Designing a minibinder against a rhodanese-related sulfurtransferase

The target was a rhodanese-related sulfurtransferase from Thermoactinomycetaceae.

Target sequence: MSEQGGIHRISAHSFAEKYSRGKLENALLLDVREPREWEVYHLDGTTLIPLHILPGMLDHLDPEQPVYVFCAHGIRSLQAVQWLYECGYRQVFHVDGGLAEVMLYLEGRGGRGEI

Starting binder: MDLSEIRIADIIIFSSKGKPVLFIELYFLGKIRFTWSKSLKKEDVIKIVKIAKEVLKEGKSPEDLEKILEKKFGRKFKVHWFIYGPEDLFLLR

The predicted pose of the binder on its target:
Amino acid sequence: MSEQGGIHRISAHSFAEKYSRGKLENALLLDVREPREWEVYHLDGTTLIPLHILPGMLDHLDPEQPVYVFCAHGIRSLQAVQWLYECGYRQVFHVDGGLAEVMLYLEGRGGRGEI
Amino acid sequence: MDLSEIRIADIIIFSSKGKPVLFIELYFLGKIRFTWSKSLKKEDVIKIVKIAKEVLKEGKSPEDLEKILEKKFGRKFKVHWFIYGPEDLFLLR
């Protein structure tokens, strides 16, 4: 786990393991996708705050609580992590690979390809 | 800006039980990235990915893809996709 400036990275695999073992009960699991994406699928126990709304919500969240931040593929969530870090959040984790990878690890991932 | 990394669609295939089993990313210059669950064989995944790209390019619906896949593989799937235009740039970042 990288520890530079309170921003940490966690693989989708490691996140999925912690989630399935109940190891994230004291953390904010922050989904920054749009509601239309959430309606198609989402992970139980997560909080949906769309990226464009998040800046106005930063003063209403607990900066001492660990926060795991994700979107569909791990791109939009990088901006959210940066904003949280700049606002003094102490334990911010970016879920690399996003919710798509997490969901497949929870189901038993078969593979990844490119053509 | 790398045009080969511009995502133009996401296609999600669900089992009949509602579990996602295949995520497909289509890119502007034709690259396809995909990730699948162990419930699918790799050879079937490759076929599904190619069929999904063609169905979307032909302007057909997710329901059309569902029917094609059921006929070819003998099992029910549910399909949802997102097609991105300029107004969706925030989803691509």

All structures and effects on binding described here were computed, not measured.

Trial 1. For K38S, the computed result was essentially unaltered binding, and the starting design remained the incumbent. Binder loop residue K38 made a main-chain hydrogen bond with target G108 and rested against it. Serine kept that bond and traded the packing for a hydrogen bond to the same backbone, so the lysine side chain seemed dispensable.

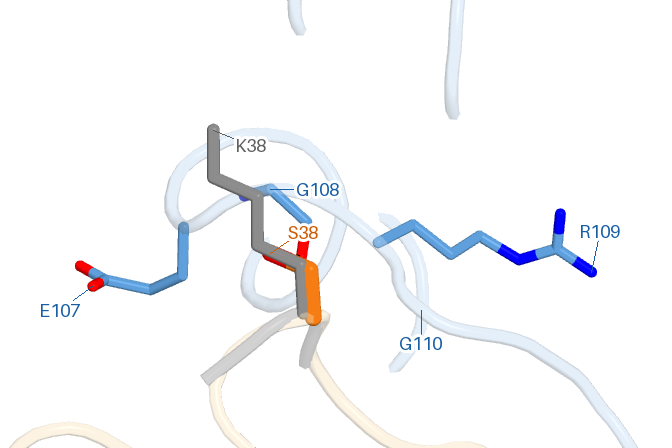
K38S beside target residues E107 to G110, with the old side chain gray, the new one orange and the target's residues blue. Only one of the repeated predictions is pictured each time, with dashes for its possible hydrogen bonds; the description keeps to bonds found in a majority of the models.

Trial 2. With R33E in place, the target was predicted to be engaged about as well as by the incumbent, which stayed. R33, on the binder's third strand, formed a salt bridge with target E114. Glutamate put a like charge beside that residue but paired with target R112 instead, and the loss and gain may have cancelled.

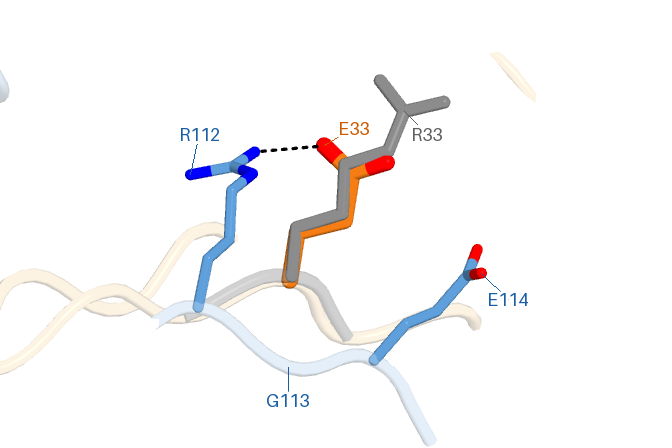
R33E with target R112, G113 and E114.

Trial 3. When the binder underwent W36H, the complex was expected to form less readily, and the replacement was dropped. Both residues hydrogen-bonded the third strand's backbone to target G110 and G111, but only tryptophan also lay against target R112. Neighboring contacts shifted too, with binder F34 leaving target E114 and I115. The broad indole probably helped seat this stretch of the target.

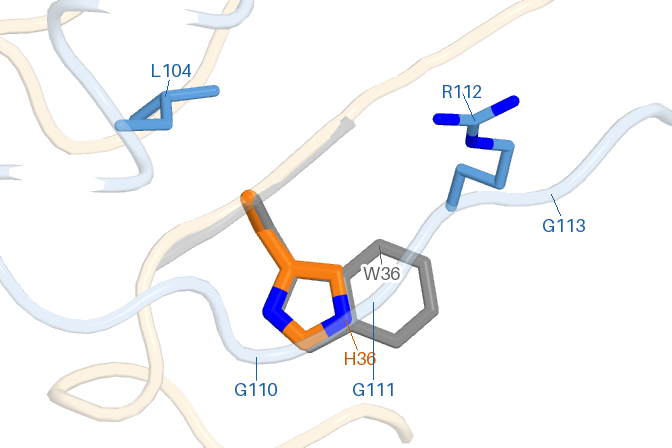
W36H with target L104 and G110 to G113.

Trial 4. Binding computed for I32L/R33H was about unchanged, and the incumbent stood. Binder L32 kept the backbone bond to target I115 but lost isoleucine's packing against it, while H33 exchanged the salt bridge with target E114 for a hydrogen bond. This end of the third strand apparently tolerated some side-chain variation while the backbones stayed paired.

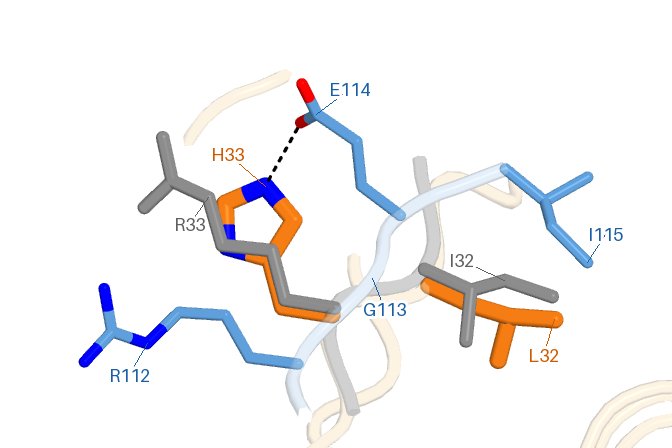
I32L/R33H with target R112 to I115.

Trial 5. With D10L, modelled engagement of the target was far worse than the incumbent's, so aspartate was retained. D10, on the binder's first strand, hydrogen-bonded to target H73. Leucine, whose side chain cannot make such a bond, only grazed target Y41 and H73, suggesting that the site needed a polar partner.

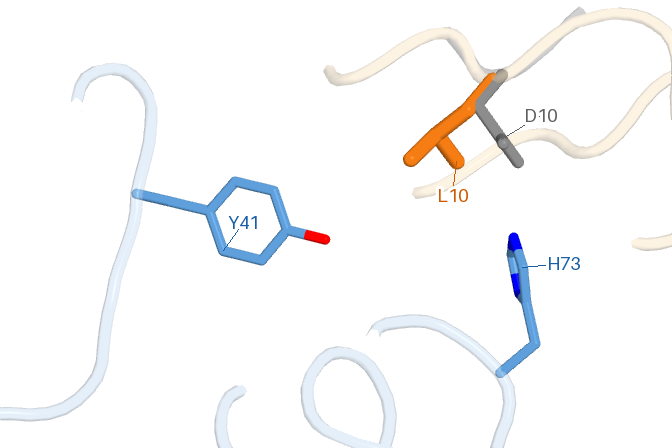
D10L with target Y41 and H73.

Trial 6. After F34N, the complex was predicted to form less readily, and the replacement was discarded. Binder F34, in the third strand, lay across target G113, E114 and I115. The smaller, polar asparagine held only the glycine, backbone bond included, and binder I32 and K50 also lost their packing against target I115. A new salt bridge from binder K31 to target E114 evidently did not compensate.

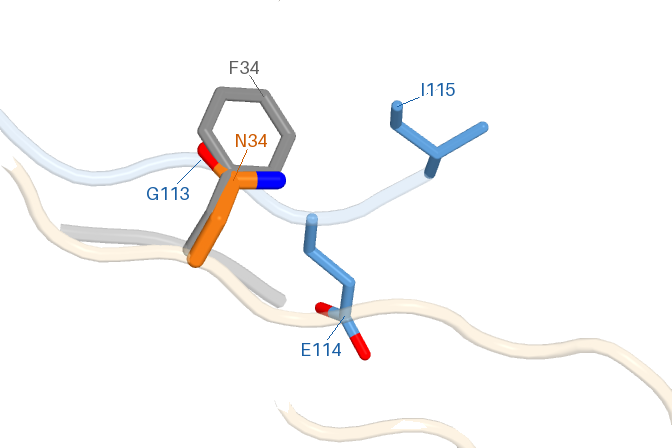
F34N with target G113, E114 and I115.

Trial 7. The calculation for L26A/D88Y gave weaker binding, and neither replacement was kept. D88, in the binder's third helix, had formed a salt bridge with target R36, whereas tyrosine found no lasting partner. Second-strand position 26 had no consistent target contact either way, although shortening it might have loosened the binder's fold. The two effects could not be separated.

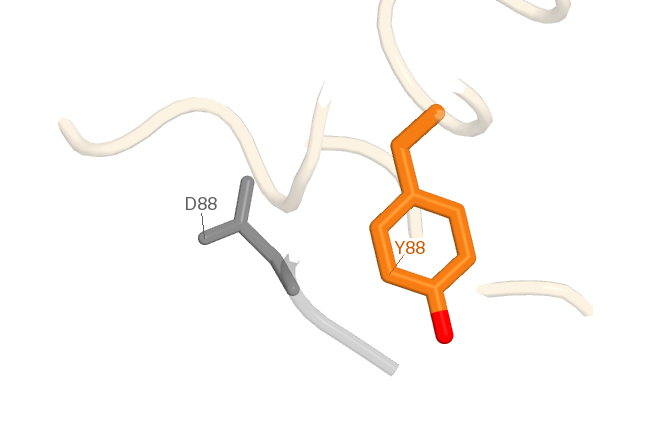
D88Y, with the old binder laid onto the new pose and no target residue near enough to draw.

Trial 8. Carrying D10S, the binder was predicted to engage the target worse than the incumbent, which again stayed. Serine lost the hydrogen bond to target H73 and made no persistent contact in its place. Polarity alone thus seemed insufficient, and aspartate's reach or charge probably mattered.

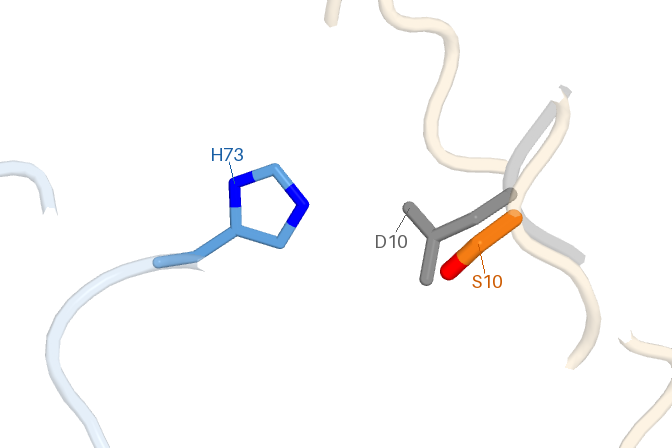
D10S with target H73.

Trial 9. Once the binder underwent T35D/K38Q, the complex was expected to form more readily, and this variant became the incumbent. Third-strand T35 had hydrogen-bonded to target E101 and touched target L104 and R109. Aspartate instead formed salt bridges with target R109 and R112, despite the nearby negative charge of target E101. Binder Q38 kept the contacts with target G108 and added a hydrogen bond to the backbone of target E107. The charge pairing was a plausible source of the gain, but neither replacement was tested alone.

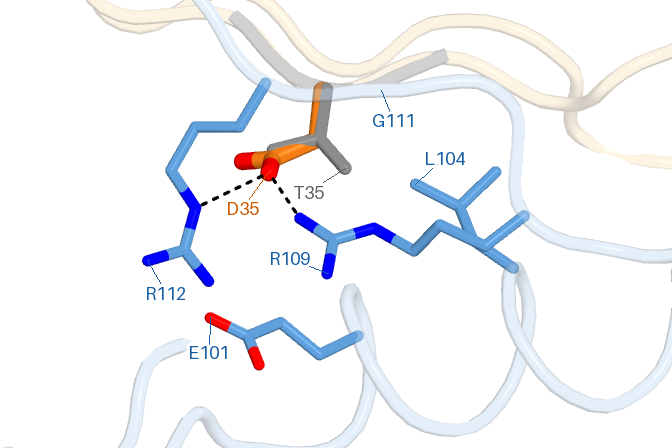
T35D with target E101, L104, R109, G111 and R112.

Trial 10. For F34W/W36I, computed binding was much weaker, and the pair was rejected. The backbone bonds at both positions survived, but binder W34 lay against target R112 and G113, giving up target E114 and I115, and binder I36 lacked tryptophan's packing with target R112. Binder D35 also lost its salt bridge to that arginine. Strand pairing apparently needed well-fitted side chains as well, though either replacement could have been responsible.

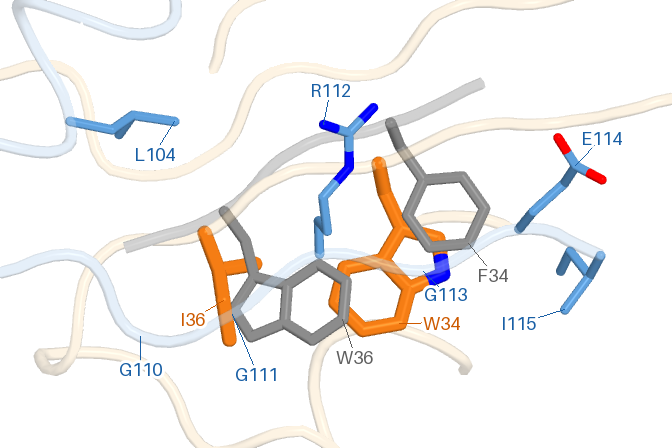
F34W/W36I with target L104 and G110 to I115.

Trial 11. With F34Y in place, predicted engagement roughly matched the incumbent's, and phenylalanine stayed. Tyrosine preserved the backbone bond and the spread across target G113, E114 and I115, although binder I32 lost its packing with the last. The shared six-membered ring seemed to do the work, with no evident benefit from the hydroxyl.

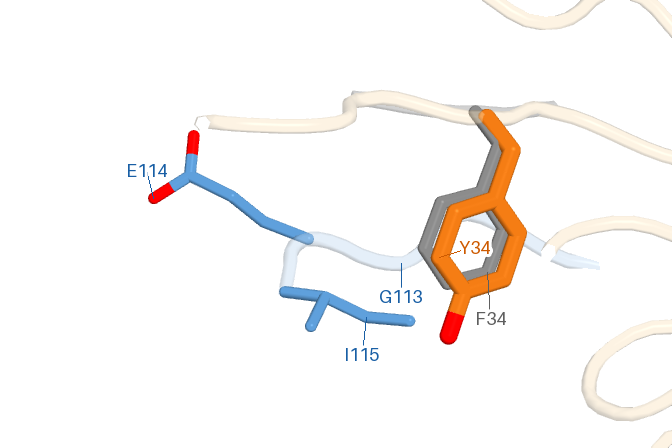
F34Y with target G113, E114 and I115.

Trial 12. Following I12R, the complex was predicted to form far less readily, and the replacement was dropped. In the incumbent, first-strand I12 sat against target Y41. The variant could not be placed reliably on the target, so its contacts were unknown, but a long, charged side chain was probably ill suited to a nonpolar contact.

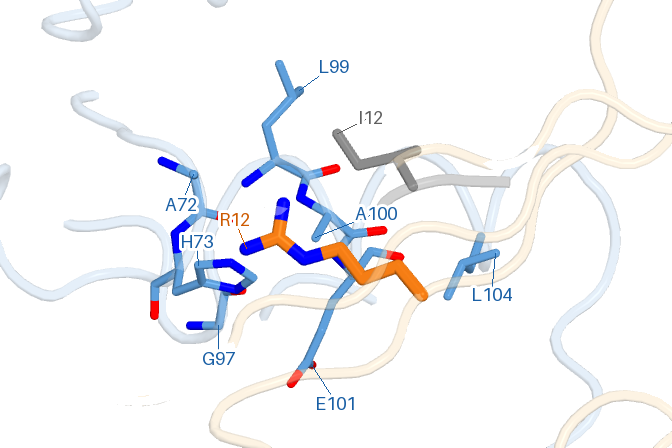
I12R laid onto the earlier design's pose, with target residues including H73, A100, E101 and L104.

Trial 13. F34S gave much weaker computed binding and was not kept. No dependable bound arrangement emerged. Serine lacks the ring that had covered target G113 to I115, and together with the asparagine and tyrosine results, this pointed to a need for aromatic surface at binder position 34.

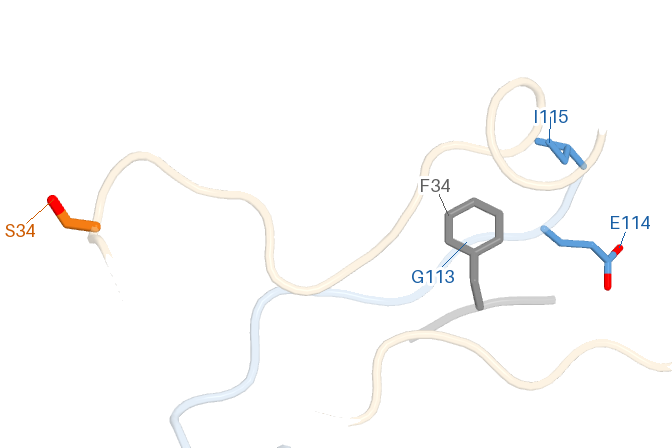
F34S laid onto the earlier design's pose, with target G113, E114 and I115.

Trial 14. With S37A, the target was predicted to be engaged better than by the incumbent, and the replacement was carried forward alongside T35D/K38Q. Serine and alanine at this third-strand position both merely brushed target L104 and E107 to G110, so the contacts did not explain the gain. Removing a poorly satisfied hydroxyl was one possibility.

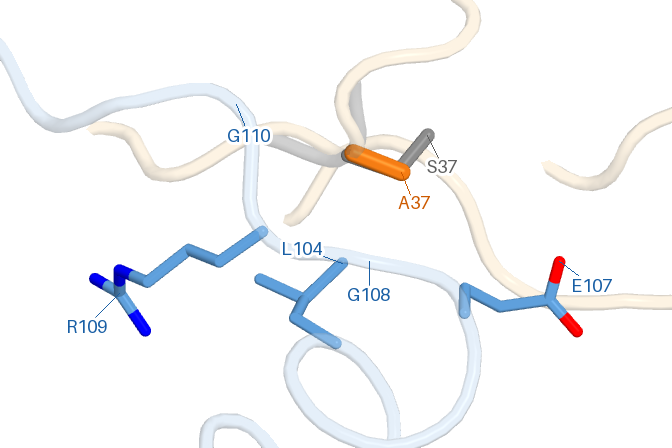
S37A with target L104 and E107 to G110.

Trial 15. When the binder underwent F14K/I32V, the complex was expected to form far less readily, and the incumbent stood. First-strand F14 had covered target V40 and Y41, and binder I32 had paired with target I115. The variant had no trustworthy placement. Putting a charge on a hydrophobic patch was the more drastic change, but this trial alone could not assign the loss.

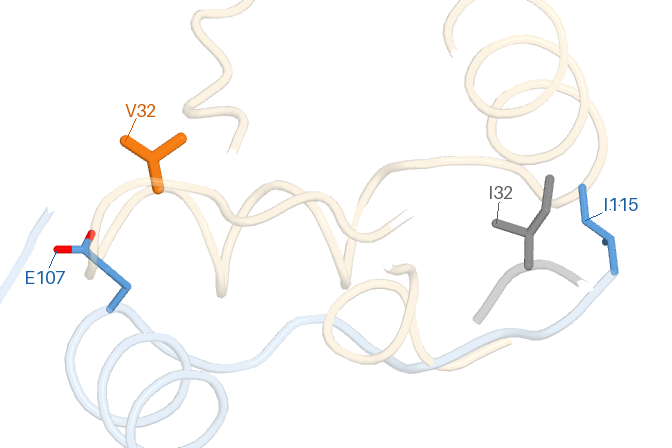
I32V in the variant laid onto the earlier design's pose, with target E107 and I115.

Trial 16. Binding computed for R33E/D35E was much weaker, and both replacements were discarded. In the incumbent, R33 paired with target E114, and D35 with target R109 and R112; how the variant would sit was uncertain. R33E had been tolerated while binder position 35 was threonine, so the longer acid there, or the accumulated negative charge on the strand, may have caused the loss.

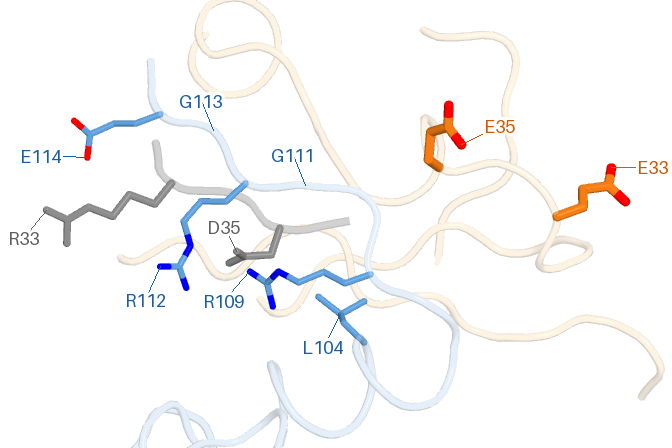
R33E/D35E laid onto the earlier design's pose, with target residues including R109, R112 and E114.

Trial 17. With R93W in place, modelled engagement was worse than the incumbent's, and arginine was retained. The binder's last residue kept its backbone bond to target R76, but tryptophan lost the packing against target I75. Arginine's flexible aliphatic stem may have fitted where a rigid ring could not.

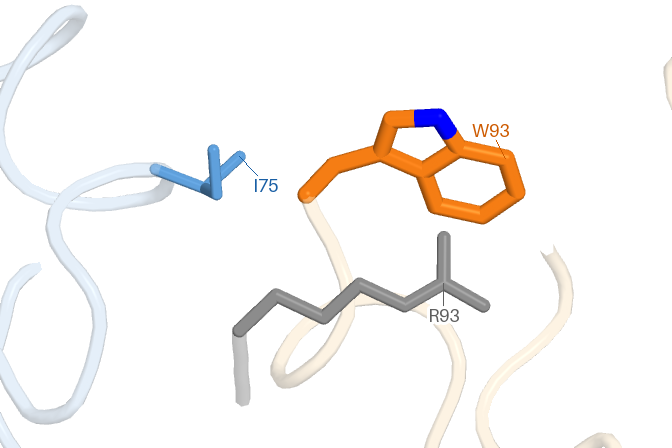
R93W beside target I75, with the old binder laid onto the new pose.

Trial 18. After I32V alone, the complex was predicted to form about as readily, leaving the incumbent in place. Valine, β-branched like isoleucine, preserved both the backbone bond and the packing with target I115. This implicated F14K as the main cause of the loss in trial 15.

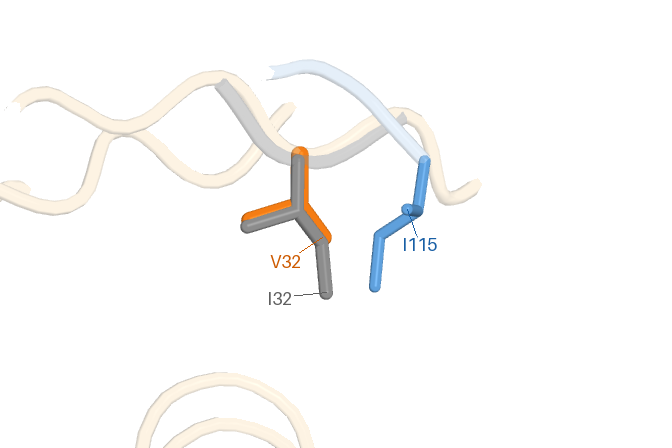
I32V with target I115.

Trial 19. For D10H/D35E, the calculation gave much weaker binding, and the pair was rejected. Binder H10 only skimmed target H73, without aspartate's hydrogen bond. Binder E35 kept the salt bridge to target R109, touched target R112 without bridging to it, and lay near the like-charged target E101. Earlier losses at binder position 10 made D10H a likely contributor, but D35E could have shared the blame.

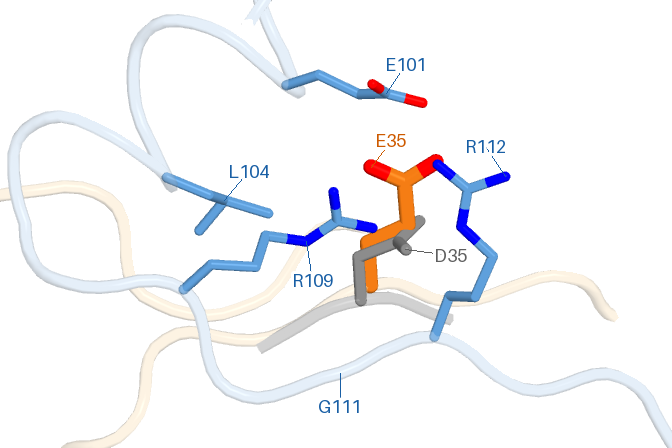
D35E with target E101, L104, R109, G111 and R112.

The best design was the incumbent from trial 14, which carried T35D/S37A/K38Q and was predicted to bind far better than the starting binder.

Final binder: MDLSEIRIADIIIFSSKGKPVLFIELYFLGKIRFDWAQSLKKEDVIKIVKIAKEVLKEGKSPEDLEKILEKKFGRKFKVHWFIYGPEDLFLLR

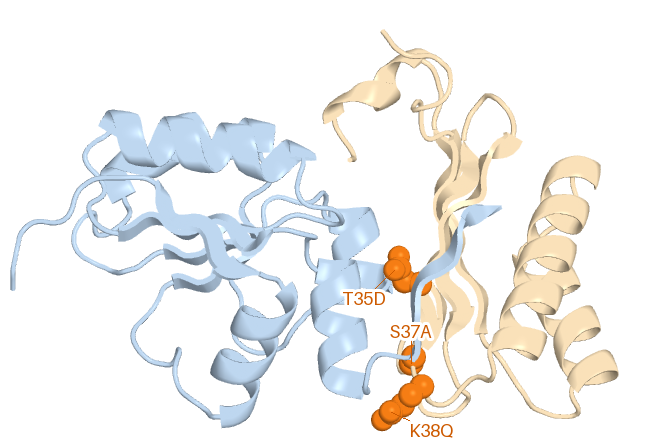
The final complex, with the target pale blue, the binder pale orange and the side chains changed from the start as orange spheres.

The predictions favored a binder whose third strand and following loop paired, backbone to backbone, with target G108 to I115 through binder positions 32, 34, 36 and 38. Along that stretch they preferred phenylalanine or tyrosine at 34, tryptophan at 36, alanine over serine at 37, and the combination of Q38 with a D35 facing target R109 and R112. Binder positions 32, 33 and 38 accepted some variety.

Elsewhere they favored binder D10 for its hydrogen bond to target H73, hydrophobic I12 and F14 over the target's V40 and Y41 patch, and binder R93 against target I75. Binder F23, H80 and F82 also met that patch but were never varied. The predictions argued against charges at binder positions 12 and 14, small polar residues at 34, smaller side chains at 36, giving up the aspartate at 10, glutamates at both 33 and 35, and tryptophan at 93.